Tuning a minibinder against a Neisseria Arm DNA-binding domain

The starting design is a helical minibinder of 88 residues that lies across the strands of an Arm DNA-binding domain-containing protein from Neisseria. All structures and binding outcomes here are computed predictions, and none has been measured.

Target sequence: MKLNDRQIKNAKPAEKPFKLNDGKGLYLYINTSVGKLWRFDFSHNGKRKTLSIGKYPTVSLAEARQTAENARRLLASGQDPNRKSVNGKPLSVIPFGTLPPSGINTVKQD

Starting design: SELFREARKIYEVLKKYMDEEDAEDAANYIVEALIFFYDSIKNAERAADEAFIMFKDMMKRQGLPKVNLEEVKKAMKRYAEALKRARQ

The binder's second helix supplies much of the interface. Its acidic E21, D22, E24 and D25 face the target's K47, K49 and R83, while its F36 rests on target L37 and K55. The first helix meets F96 in a target loop, and the third reaches target K19, Y29 and T50. Each variant is built on the reference, the best design so far, and compared with it.

R8Y+Y29D scores above the starting design. Binder Y8 still lies against target F96, though without the arginine's hydrogen bond to the backbone. Binder position 29 trades contact with target T50 for a salt bridge to R39. The new charge pair may contribute, but the mutations are not tested separately. Both enter the reference.

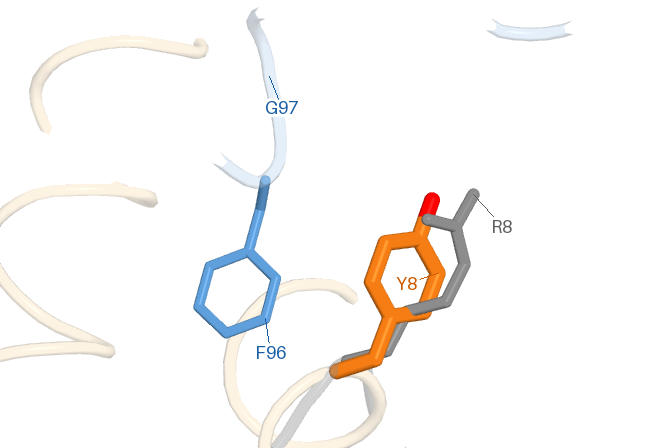
R8Y beside target F96 and G97, with the old side chain gray, the new one orange and target residues blue. Each close-up shows one of several predicted models, with close polar atoms joined by dashes; a bond that most other predictions lack is treated as absent in the text.

With D22A+M58I, predicted binding is reduced. Alanine gives up the salt bridge and packing that binder D22 has with target K47, and the binder shifts. Position 58 in the third helix only grazes target R39 in either form, so the missing acid is the likelier cause.

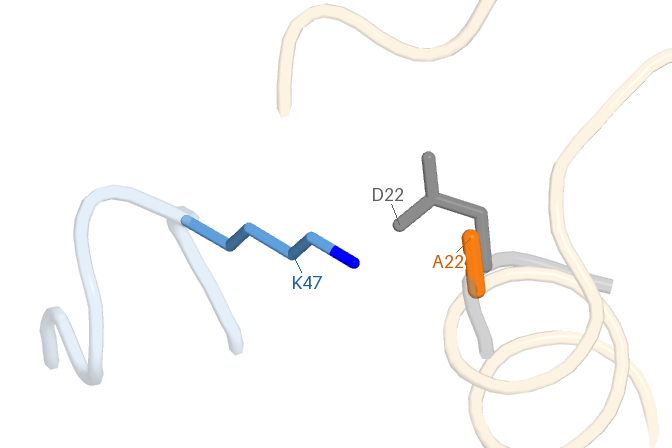
D22A next to target K47.

E50D+R61D leaves predicted binding about unchanged, and the reference stays. Binder position 50 moves its hydrogen bond from target T32 to N31. Reversing the charge at 61 replaces a salt bridge to target D41 with one to K19, previously a like-charged neighbor. These exchanges may roughly cancel.

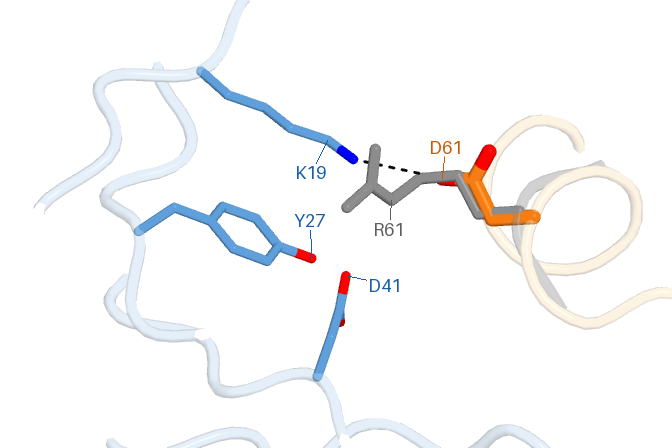
R61D among target K19, Y27 and D41.

For A7F+E21Q, predicted affinity decreases sharply, and the binder cannot be placed reliably. In the reference, the small binder A7 touches target F96, and E21 pairs with target K49. Phenylalanine could crowd the loop, and neutral glutamine cannot form a salt bridge, so either might be responsible.

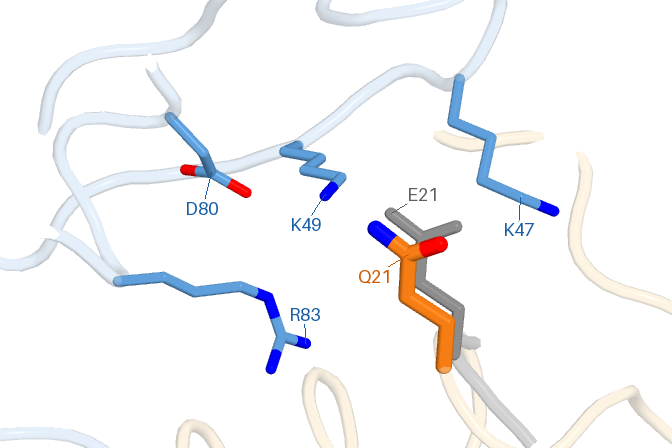
E21Q laid onto the reference pose, with target K47, K49, D80 and R83.

D29F+Q62N improves the modelled interface. Binder F29 gives up the salt bridge to target R39 and instead lies against both R39 and T50, plausibly because a ring can cover the long arginine side chain. The shorter N62 keeps glutamine's contacts with target R48 and K49 and its hydrogen bond to T50. Binder D57 now pairs with target R39. Both mutations are carried forward.

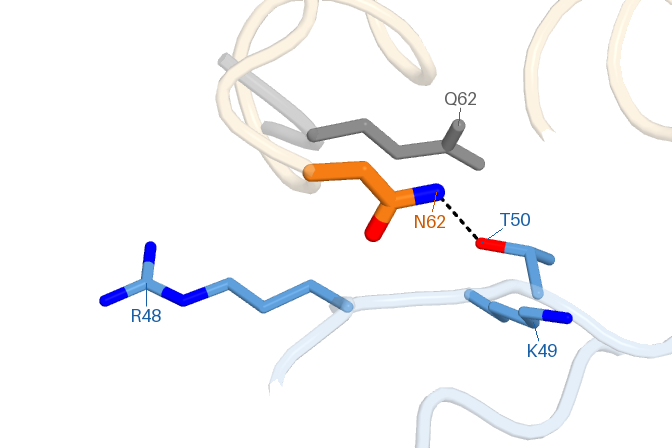
Q62N alongside target R48, K49 and T50.

Computed binding goes down with A48L+M54E. Binder position 48 makes no lasting target contact. E54 stays against target Y29 and gains a salt bridge to R39, but lacks methionine's contact with L37. Meanwhile binder D57 loses its bridges to target K19 and R39, which suggests that the new acid displaces existing interactions.

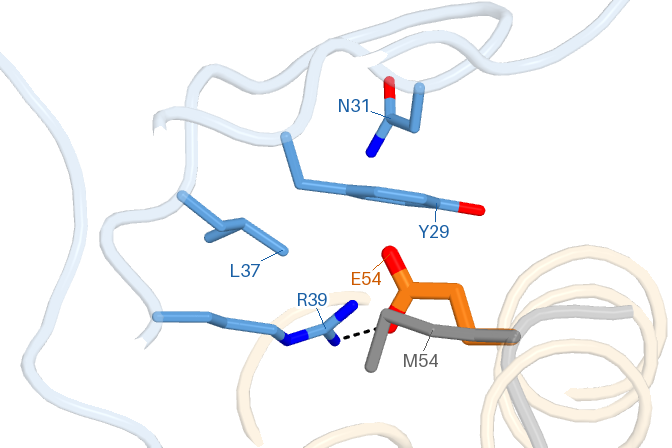
M54E with target Y29, N31, L37 and R39.

L3Y+A27V+F36K+M54Q scores far below the reference and yields no dependable pose. Binder L3 is peripheral, but A27 sits against target F96, F36 against L37 and K55, and M54 against Y29 and L37. Putting lysine near target K55 while removing nonpolar cover from L37 may be costly, although no single mutation can be blamed.

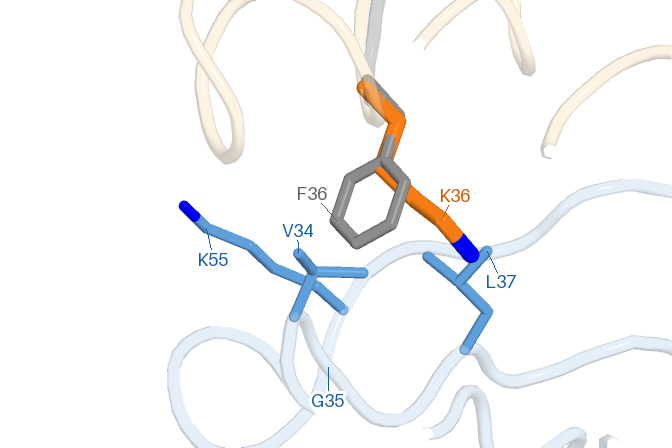
F36K laid onto the reference pose, near target V34, G35, L37 and K55.

F37N+A48L scores about level with the reference and is not kept. Binder position 37 exchanges packing against target N31 and V34 for a hydrogen bond to N31, while L48 remains out of contact. This partly polar loop seems to accept a small amide in place of a ring.

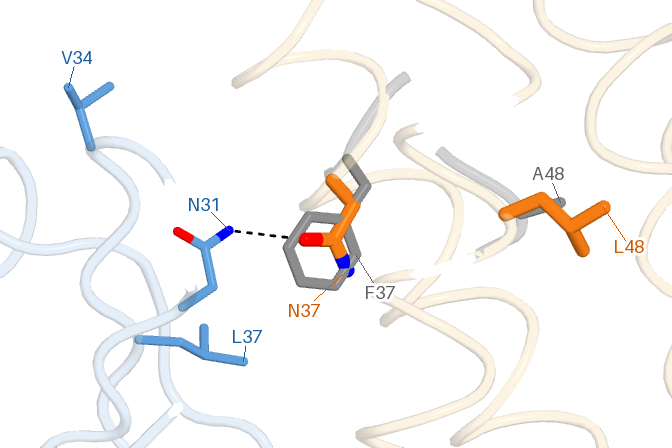
F37N+A48L, shown with target N31, V34 and L37.

With L3T+D25Y+I53A+R61Y, the modelled interface deteriorates greatly. Binder Y25 reaches the backbone of target T50 but forfeits salt bridges to K49 and R83. Y61 lies against target D41, R48 and K49, without arginine's bridge to D41. Binder positions 3 and 53 have little contact to lose, so the lost charge pairs are a reasonable explanation.

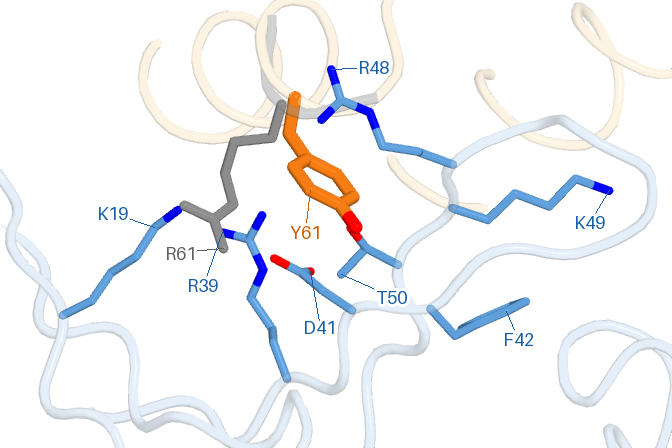
R61Y amid target K19, R39, D41, R48 and K49.

D22E+D57E reduces predicted binding. Each acid grows by one methylene group and keeps its partners: target K47 for binder position 22, and target K19 and R39 for position 57. The contacts do not explain the decline.

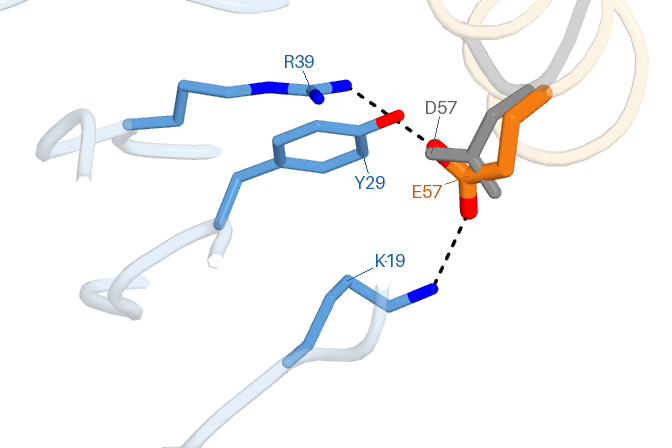
D57E near target K19, Y29 and R39.

Computed binding goes down steeply for E21D+M54D. The shorter binder D21 no longer reaches target K47 or K49. D54 pairs with target R39 but loses methionine's packing against Y29 and L37, and binder D57 loses its salt bridges. Aspartate may simply be too short at these sites in this pose.

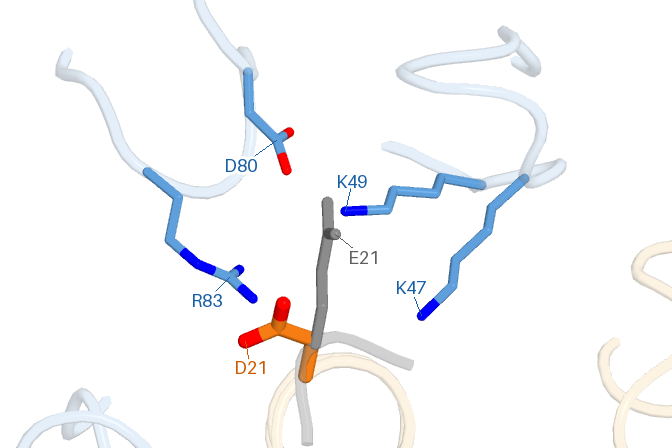
E21D with target K47, K49, D80 and R83.

Y8R+Y11W+E24R+R46H brings a large decrease in predicted affinity, with no trustworthy placement. In the reference, binder Y8, Y11 and E24 all touch target F96, and E24 also pairs with target R83, whereas R46 only brushes target S33. Arginine at 24 could repel its former partner and tryptophan could crowd the loop, but these effects cannot be separated.

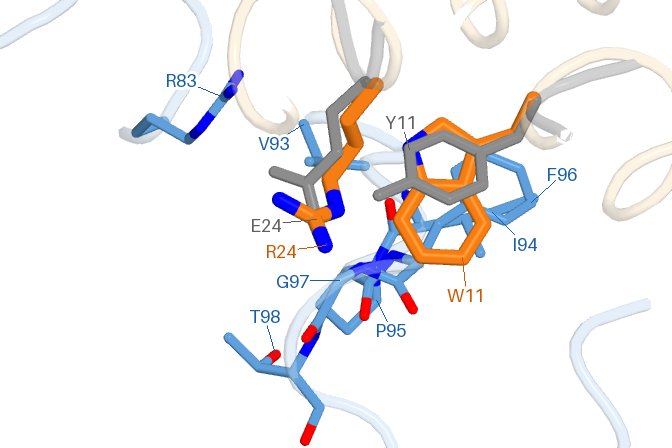
E24R+Y11W laid onto the reference pose, beside target R83 and the loop from V93 to T98.

E24Y+D25Y+F29L+F36Y scores far below the reference, and its pose is uncertain. The mutations remove acids that pair with target R83 and K49, and alter the binder rings covering target R39, T50, L37 and K55. Weaker attraction to the basic patch is one plausible cause.

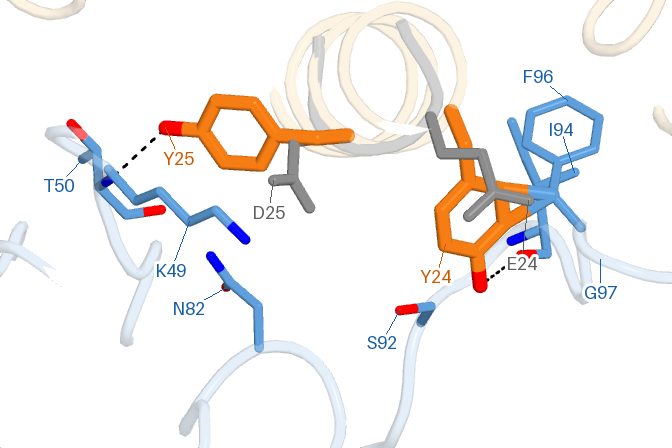
E24Y+D25Y with target K49, T50, N82, I94 and F96.

With F37N+A48L+M54E+L69E, predicted affinity increases. Binder N37 again hydrogen bonds to target N31, and E54 again touches target Y29 and pairs with R39 as binder D57 loses its bridges. Neither L48 nor E69 has steady target contact. Here, however, the binder shifts: E21 gains a backbone hydrogen bond with target R83, E24 meets target I94, and D25 bonds to target N82. Since A48L+M54E scores lower and F37N+A48L level, the gain seems to depend on the combination and perhaps its altered seating. All four mutations join the reference.

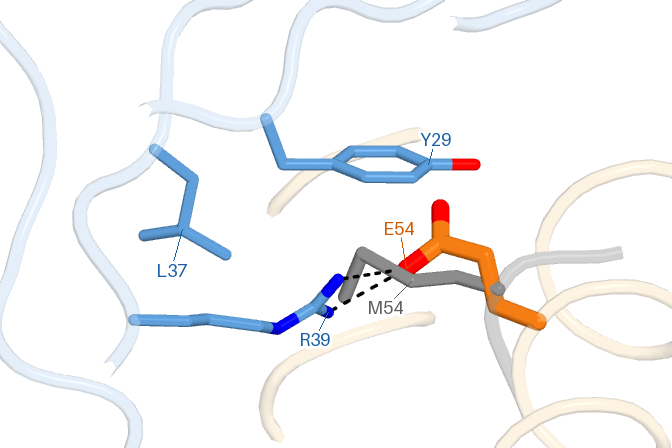
M54E beside target Y29, L37 and R39.

Predicted binding is reduced by E21D+N37A. Binder A37 loses the hydrogen bond to target N31. In this pose D21 does form salt bridges, with target K47, K49 and R83, but it lacks glutamate's packing against K47 and F96. Keeping the charge pairs is apparently not enough to offset these losses.

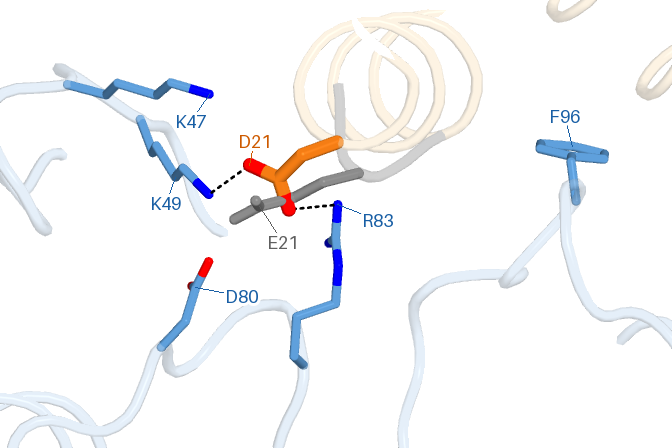
E21D among target K47, K49, D80, R83 and F96.

Y8V+R61L leaves computed binding essentially where it is, so neither mutation is kept. Binder V8 touches target V93, whereas tyrosine in the current reference only skims P101. L61 loses the salt bridge to target D41 and makes a backbone hydrogen bond with R48. The binder shifts, and its gains and losses appear to balance.

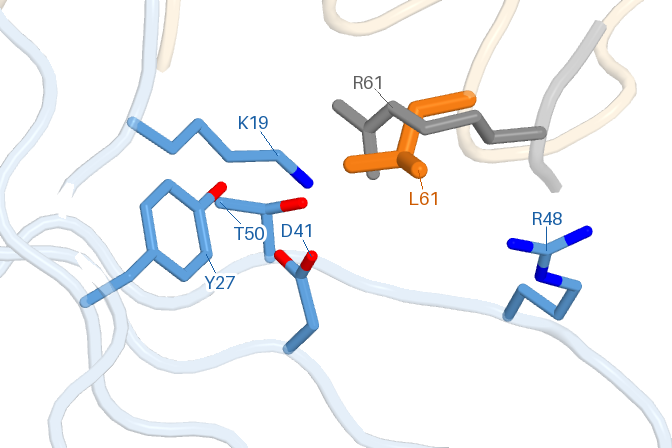
R61L with target K19, Y27, D41, R48 and T50.

For E12K+D25Y+E32M+N62P, the modelled interface deteriorates. Binder Y25 again trades salt bridges with target K49 and R83 for a bond to the T50 backbone. P62 loses asparagine's contacts with target R48, K49 and T50, and proline may also disturb the helix. M32 hardly reaches target S52, and binder position 12 stays out of contact.

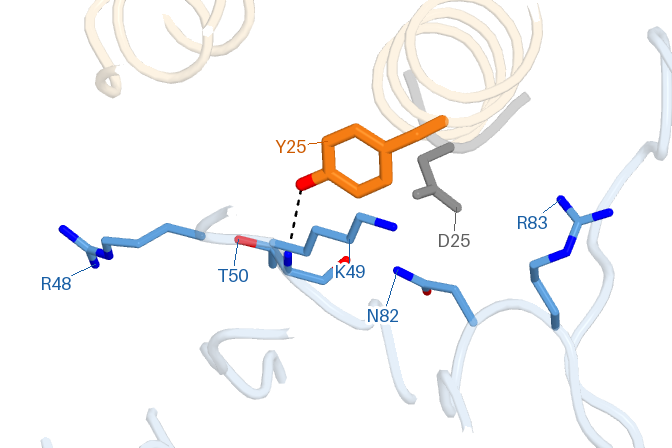
D25Y near target R48, K49, T50, N82 and R83.

A7V+E21H+F29S+N62Q greatly reduces predicted binding. Binder V7 gains contact with target F96, but H21 loses the salt bridges to target K47 and K49, and S29 no longer covers target R39 and T50. Q62 only grazes target R48 and K49 in the shifted pose. Glutamine fits there in earlier designs, so the changes at 21 and 29 are the stronger suspects.

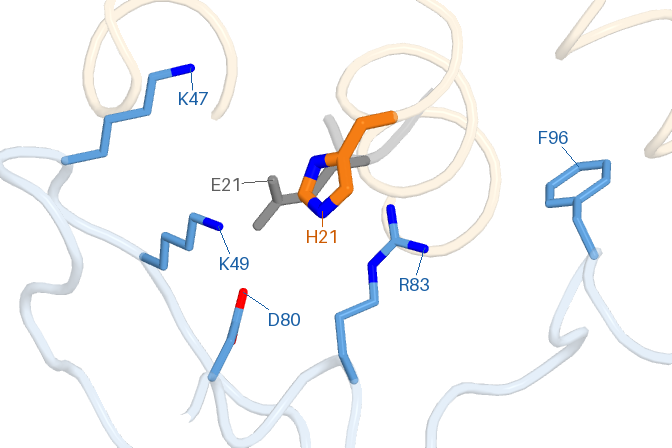
E21H beside target K47, K49, D80, R83 and F96.

The best design overall is the reference formed by F37N+A48L+M54E+L69E. Relative to the starting design it carries R8Y+Y29F+F37N+A48L+M54E+Q62N+L69E, and it scores far above that design, with a confidently predicted interface.

Final design: SELFREAYKIYEVLKKYMDEEDAEDAANFIVEALIFNYDSIKNAERALDEAFIEFKDMMKRNGLPKVNEEEVKKAMKRYAEALKRARQ

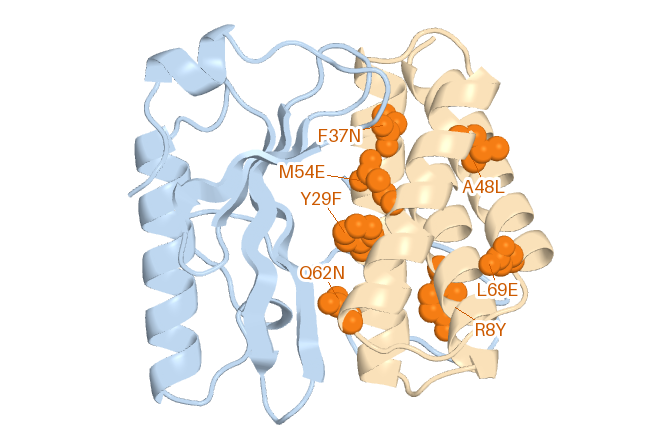
The final complex, with the target pale blue, the binder pale orange and side chains that differ from the start as orange spheres.

Against this target, the predictions favor an acidic stretch on the binder's second helix, with E21, D22, E24 and D25 facing target K47, K49 and R83. Every variant that alters one of these scores lower, although each also carries other mutations. Length may matter along with charge, since even the variants exchanging aspartate and glutamate there fall behind.

Beside that stretch, the favored design has aromatic packing, with binder F29 over target R39 and T50 and binder F36 over target L37 and K55. Binder Y11 and E24 lie along the target loop from I94 to F96. Small amides suit the polar sites, with binder N37 bonding to target N31 and N62 to target T50. Binder E54 pairs with target R39, but is favored only in combination, while positions 8 and 61 tolerate some variety.

The predictions argue against neutralizing or reversing the acidic stretch, or replacing its acids with tyrosine. More tentatively, because the mutations come in groups, they also disfavor a bulky ring at binder position 7, serine at 29, lysine at 36 and proline at 62.